Biochemist: The target is a HigA family addiction module antidote protein from Prevotellaceae: MITLKDVDPNMIANNLTPQHVSAPGYLLADEIAERGITVERFAQLTGIDAESLRGIIDGQAPITPAHAMIFEAALGIRANIWLGLQADYDMQKERSNKSFVERLRSIRKIAAVL

The starting design is a 78-residue minibinder: SANLSEREIIALAYLRNAISLEEDEGIPVEISPEDLEELYSIVRDLYDRYIRGGEPAPPPVLALIINSYRFAKKKLAQ

Predicted complex (target, then binder):
Amino acid sequence: MITLKDVDPNMIANNLTPQHVSAPGYLLADEIAERGITVERFAQLTGIDAESLRGIIDGQAPITPAHAMIFEAALGIRANIWLGLQADYDMQKERSNKSFVERLRSIRKIAAVL
Amino acid sequence: SANLSEREIIALAYLRNAISLEEDEGIPVEISPEDLEELYSIVRDLYDRYIRGGEPAPPPVLALIINSYRFAKKKLAQ
Repeated sequence: MITLKDVDPNMIANNLTPQHVSAPGYLLADEIAERGITVERFAQLTGIDAESLRGIIDGQAPITPAHAMIFEAALGIRANIWLGLQADYDMQKERSNKSFVERLRSIRKIAAVL
Repeated sequence: SANLSEREIIALAYLRNAISLEEDEGIPVEISPEDLEELYSIVRDLYDRYIRGGEPAPPPVLALIINSYRFAKKKLAQ
């Protein structure tokens, strides 16, 4: 039985956030696989070319609003889930860019003295 | 906001920590088959309700539900 002793105290109540955010194409890959359909079949059903879908699954291309609306229609997972996952991933990538983070600190210093 | 039971909160918190240990630190987490079955049952229900079923939750909680479900499935396959 899993108990409170087995969990990080900082995760209790209001701090249920993931440590890392992966590119959301994994969700697409998982969902179509669980339904027993191939990327090629999903491409036929949605009108999105298979290369574009593979780019999303591999993390090489973003999920756009049009994609998210199509995925909701095809899979029943709300468009805002797809877009929120994509936004979280994009934000995490930017936060790991040290030169960009330093630029943000510079901007904050300038804004603070305006 | 999400309406999570105490047991659901414990399961998500446990799996978040397990994911961090394995994926960020490379430390294997050993989970008994009994505990893994319980964890999977909980997060599968959360996934069905929130991701497939449309119950509202803050985006970070939705992401944690997805990550926890994927991790538990991967562990069961091992």

What does the site look like?

Structural biologist: The binder's first helix lies along the target's N-terminal stretch, from Ile2 to His20. Its second and third helices meet hydrophobic target residues such as Leu27 and Leu85, beside acidic Asp30, Glu31 and Glu34. All structures and binding effects here are computed predictions, not measurements. Each trial modifies the parent sequence, meaning the best design so far.

Biochemist: What does p.Ser20Asn do in the binder's first helix?

Structural biologist: Predicted binding is about the same. Serine rests against target Gln19, and asparagine hydrogen bonds to it instead, with no evident advantage. The serine stays.

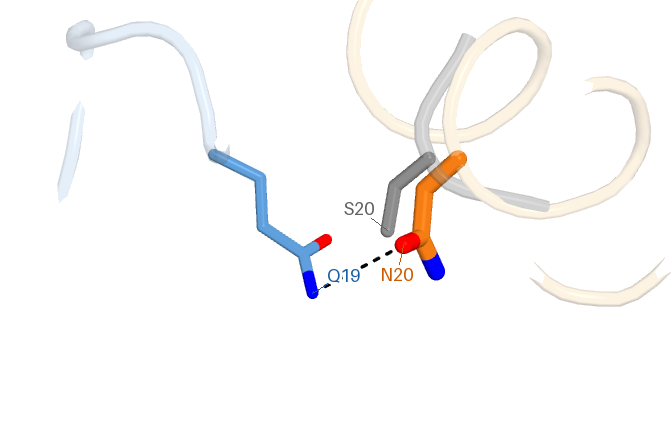
The p.Ser20Asn change beside target Gln19, with the old side chain gray, the new one orange and target residues blue. These views use one predicted model apiece and draw its polar contacts as dashes; a bond that most other predictions lack is treated as absent in the text.

Biochemist: And p.Asp24Glu, one turn along?

Structural biologist: Affinity is expected to hold steady, so aspartate remains. The longer glutamate trades a hydrogen bond with target His20 for packing against neighboring Gln19.

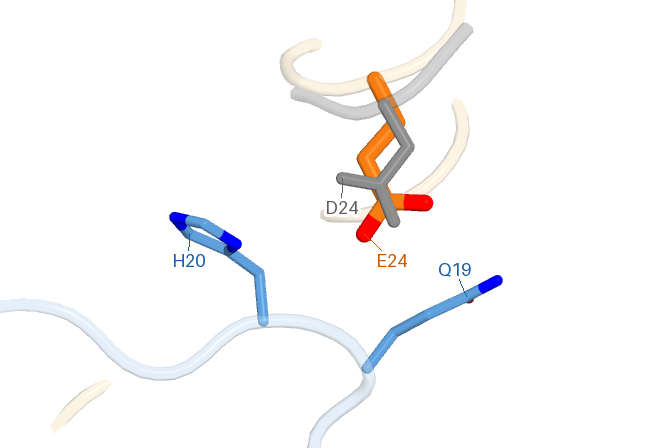
The p.Asp24Glu change with target Gln19 and His20.

Biochemist: What about p.Pro60Gln in the third helix?

Structural biologist: By the model, it is about as likely to bind. Proline sits against target Thr17, while glutamine only grazes Leu16 through Pro18 of that loop. Proline is retained.

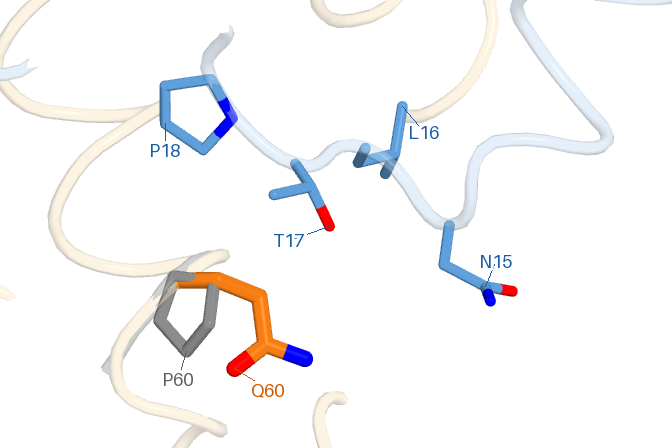
The p.Pro60Gln change near target Leu16, Thr17 and Pro18.

Biochemist: How does p.Asn17Glu fare in the first helix?

Structural biologist: It makes little predicted difference and is set aside. Asparagine has no stable target partner, and glutamate merely brushes target Ile2 and Gln19, suggesting a peripheral position.

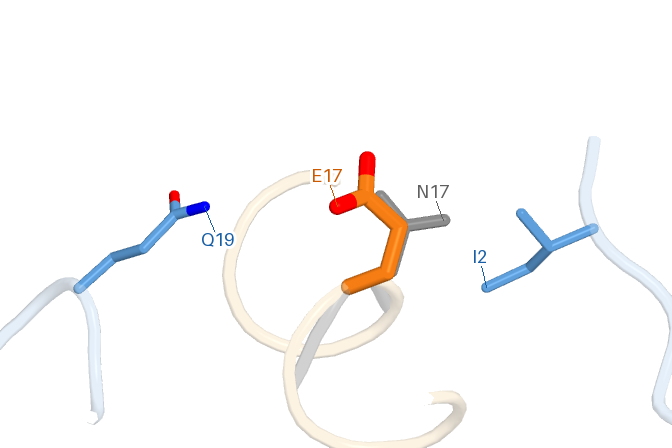
The p.Asn17Glu change with target Ile2 and Gln19.

Biochemist: And p.Tyr69Lys in the third helix?

Structural biologist: That is expected to enhance affinity, and it enters the parent sequence. Tyrosine's hydrogen bond to target Glu34 becomes a salt bridge, and binder Arg44 also pairs with that glutamate. A positive charge probably suits this acidic patch better than a neutral hydroxyl.

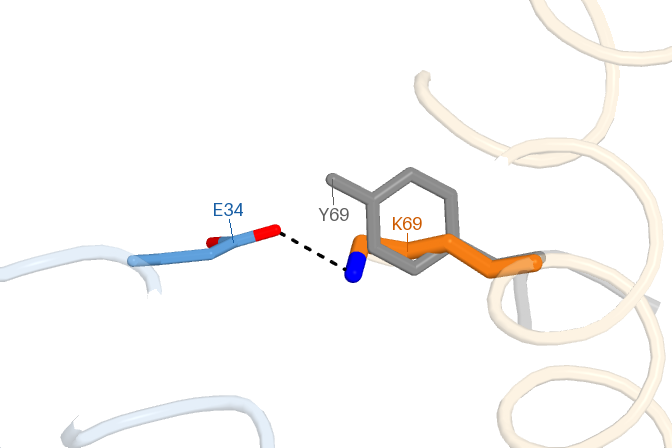
The p.Tyr69Lys change beside target Glu34.

Biochemist: What happens with p.Ala13Val in the first helix?

Structural biologist: Modelled binding hardly moves, so alanine stays. Both side chains lean on target Val7, and valine's extra bulk finds no new partner.

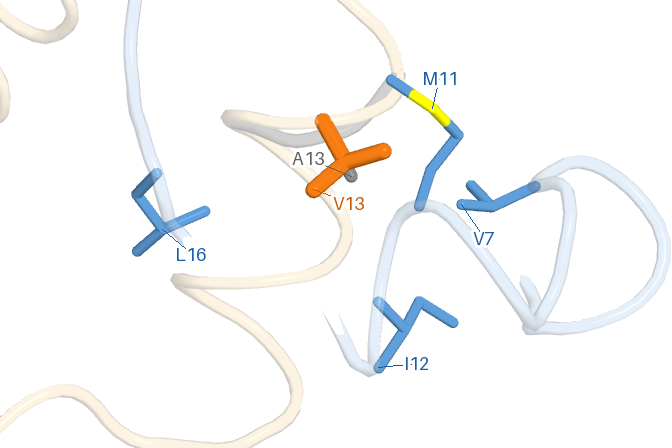
The p.Ala13Val change among target Val7, Met11, Ile12 and Leu16.

Biochemist: And p.Ala13Leu at the same position?

Structural biologist: Expected affinity is again similar, and alanine is kept. Leucine reaches beyond target Val7 to Ile12 and Leu16, but binder Tyr14 loses its contact with that valine, possibly offsetting the added packing.

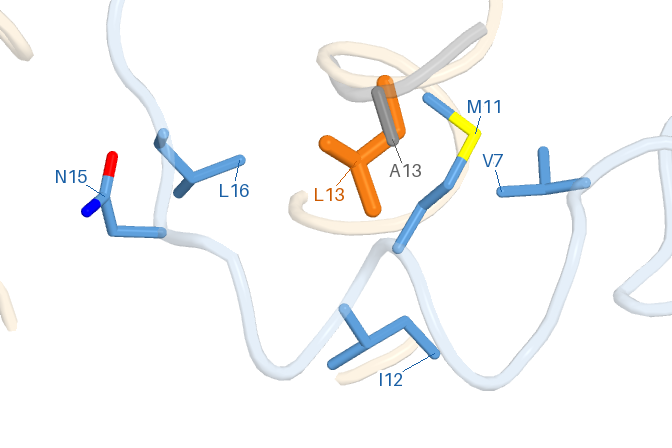
The p.Ala13Leu change among target Val7, Ile12 and Leu16.

Biochemist: What does p.Leu62Val do in the third helix?

Structural biologist: It is predicted to improve binding and is carried forward. Either residue packs against target Ile81. Elsewhere, binder Arg7, Tyr50 and Asn67 gain hydrogen bonds to target Ile2, Arg78 and His20, respectively, while some hydrophobic contacts disappear. The shorter side chain may let the binder settle differently.

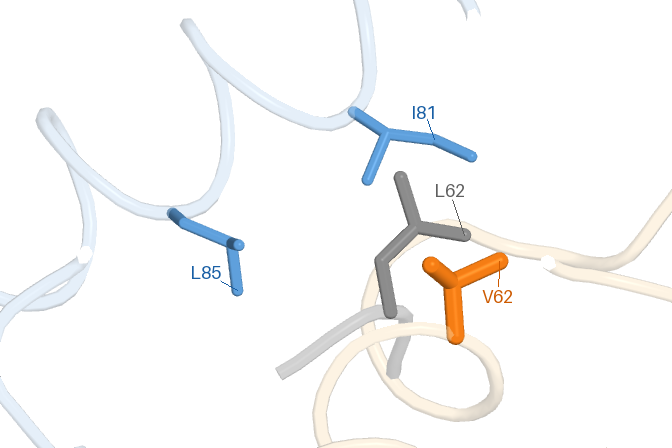
The p.Leu62Val change beside target Ile81 and Leu85.

Biochemist: How about p.Ser20Tyr in the first helix?

Structural biologist: Binding is predicted to be essentially unaltered, so serine remains. Tyrosine gives up the contact with target Gln19, and its ring finds no lasting replacement.

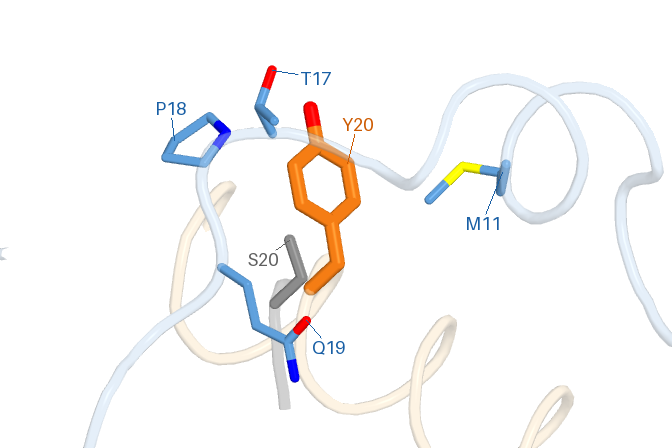
The p.Ser20Tyr change near target Met11, Pro18 and Gln19.

Biochemist: What about p.Arg16Asn and p.Asn67Asp together, in the first and third helices?

Structural biologist: This design is more likely to bind, by the model, and both changes join the parent sequence. Binder Asn16 preserves arginine's packing on target Met11 and its hydrogen bond to the Thr17 backbone. It also meets target Pro18 and replaces packing on Gln19 with a bond to that residue's backbone. Binder Asp67 keeps a hydrogen bond to target Ser22 but loses the one to the His20 backbone. A short amide may fit this loop well, though the trial cannot separate the two changes.

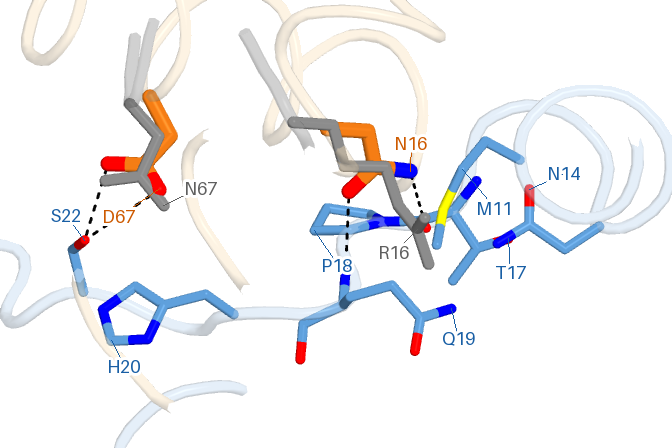
The p.Arg16Asn and p.Asn67Asp changes with target Met11, Thr17 through His20, and Ser22.

Biochemist: And p.Asn17Ser in the first helix?

Structural biologist: No appreciable shift in affinity is expected, and asparagine stays. Both residues only skim target Met11, with serine also just reaching target Asp8.

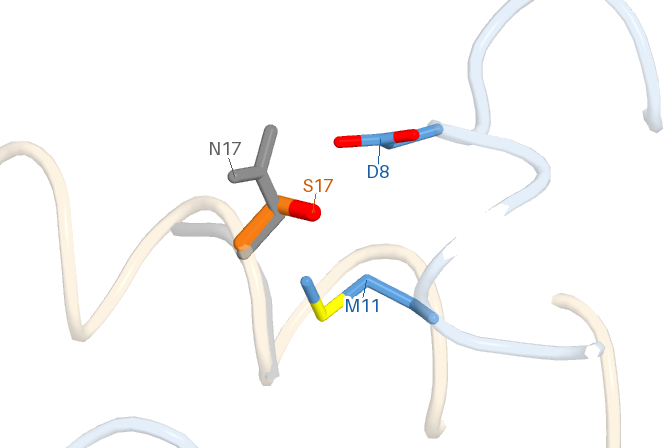
The p.Asn17Ser change near target Asp8 and Met11.

Biochemist: What does the reversion p.Val62Leu do?

Structural biologist: It is expected to reduce affinity, so valine is kept. Leucine still touches target Ile81, but hydrogen bonds from binder Tyr50 to target Arg78 and binder Glu23 to target His20 disappear. Although some packing returns elsewhere, the smaller residue again seems to seat the binder better.

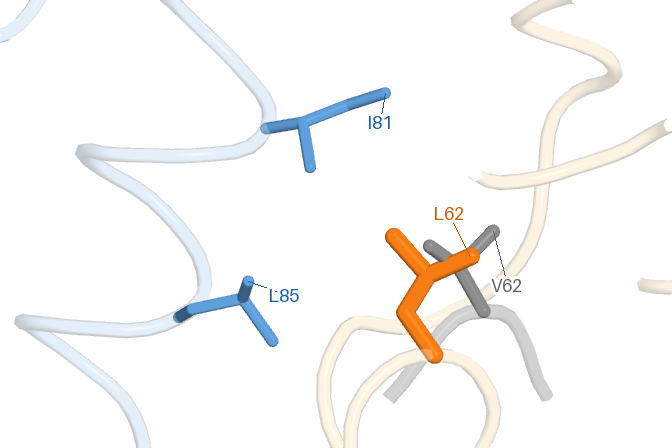
The p.Val62Leu change beside target Ile81 and Leu85.

Biochemist: How does p.Arg52Glu fare in the second helix?

Structural biologist: The change is predicted to impair binding and is dropped. Arginine forms salt bridges with target Glu31 and Glu34, despite lying near target Arg35. Glutamate forfeits those bridges and puts a negative charge beside Glu31, which probably repels it.

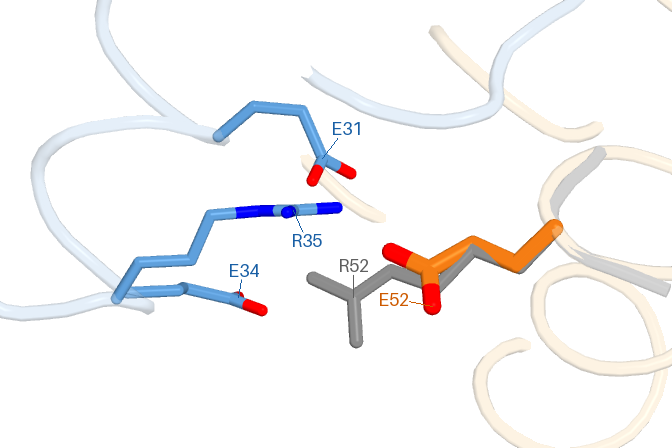
The p.Arg52Glu change with target Glu31, Glu34 and Arg35.

Biochemist: And p.Glu23Asn in the first helix?

Structural biologist: By the model, that design is far less likely to bind, so glutamate stays. Glutamate hydrogen bonds to target His20, whereas the shorter, neutral asparagine has no consistent partner. The binder shifts on the target, its Ile10 leaving target Ile2 and Thr3, and its Leu12 leaving target Leu16. Glutamate may help hold this helix in register.

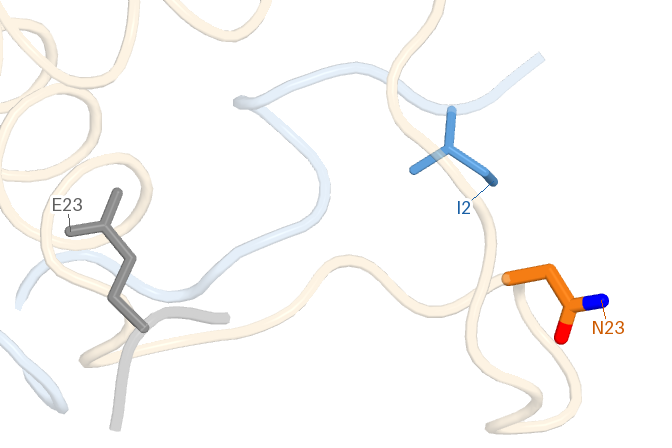
The p.Glu23Asn change, with the old binder superimposed on the new pose and target Ile2 drawn.

Biochemist: What about p.Pro60Tyr in the third helix?

Structural biologist: Reduced affinity is expected, and proline is retained. Tyrosine lies against target Leu16 and Pro18 instead of Thr17, while binder Asn16 loses its hold on target Pro18 and Gln19. Since glutamine is tolerated in an earlier parent sequence, the bulky ring seems a likelier cause than the loss of proline.

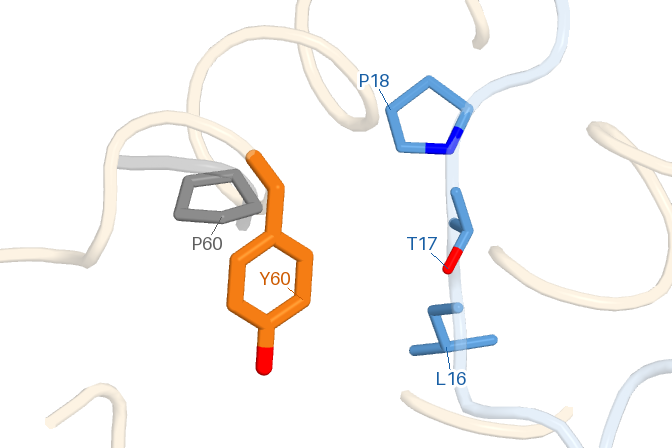
The p.Pro60Tyr change near target Leu16, Thr17 and Pro18.

Biochemist: What happens with p.Arg44Asn in the second helix?

Structural biologist: It is predicted to impair binding, so arginine remains. The salt bridge to target Glu34 goes, and asparagine is presumably too short and uncharged to substitute. Links from binder Glu23 to target His20 and binder Lys69 to target Asp30 also vanish.

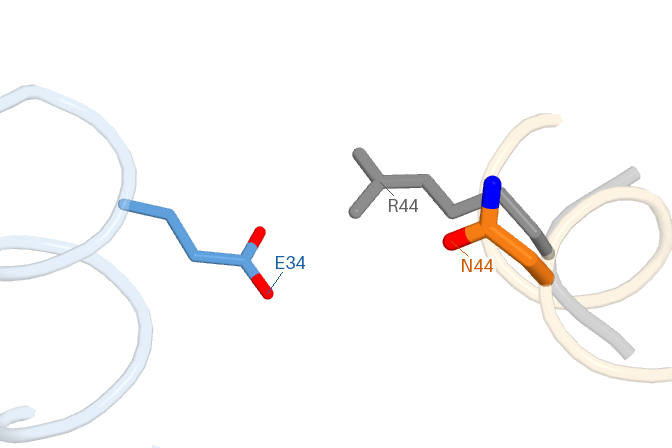
The p.Arg44Asn change beside target Glu34.

Biochemist: And p.Lys73Asn in the third helix?

Structural biologist: Predicted binding stays level, and lysine is kept. Its salt bridges to target Asp30 and Glu34 give way to a glancing contact with Glu34, but binder Arg70 pairs with Asp30, perhaps compensating. Binder Glu23 and Lys69 lose the same links as in the previous trial, so those losses alone cannot explain the earlier setbacks.

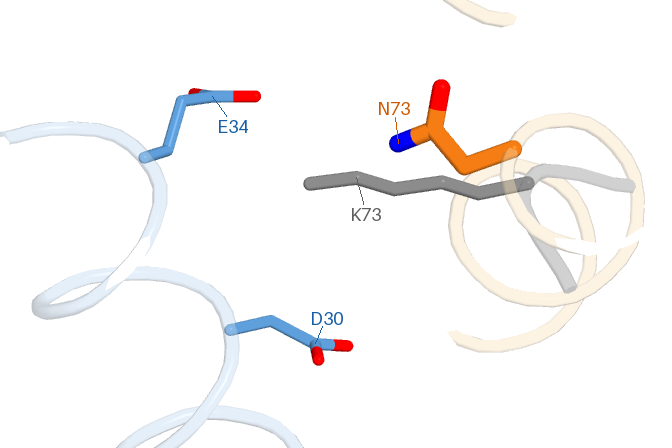
The p.Lys73Asn change with target Asp30 and Glu34.

Biochemist: Which design comes out best overall?

Structural biologist: The one carrying p.Arg16Asn, p.Leu62Val, p.Asn67Asp and p.Tyr69Lys, which by the model is far more likely to bind than the starting design: SANLSEREIIALAYLNNAISLEEDEGIPVEISPEDLEELYSIVRDLYDRYIRGGEPAPPPVVALIIDSKRFAKKKLAQ

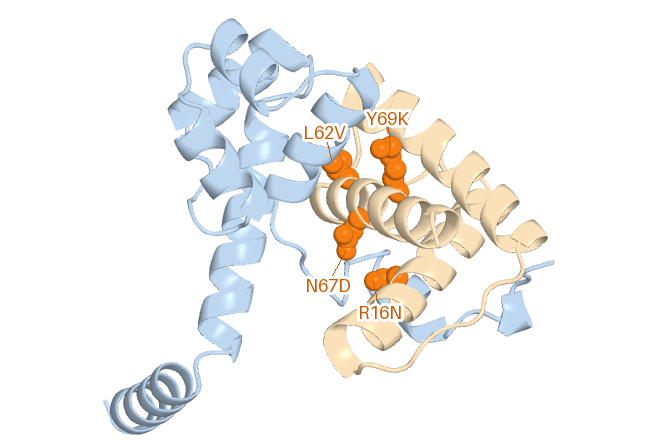
The final complex, with the target pale blue, the binder pale orange and side chains that differ from the start as orange spheres.

Biochemist: So what does this target want from a binder?

Structural biologist: The predictions favor long, positive side chains at binder positions 44, 52 and 69, facing target Asp30, Glu31 and Glu34, while the charge at binder position 73 appears dispensable. They prefer compact valine at 62 against target Ile81, and glutamate at 23 near target His20. Binder Asn16 and Asp67 are favored as a pair, hydrogen bonding along the target loop from Thr17 to Ser22. Binder Ile10 and Ile66 supply hydrophobic packing, though no trial tests them.

The substitutions tried at binder positions 13, 17, 20 and 24 offer no predicted gain. The predictions argue against negative charge at 52, leucine at 62, a bulky ring at 60, and asparagine at 44 or, above all, at 23.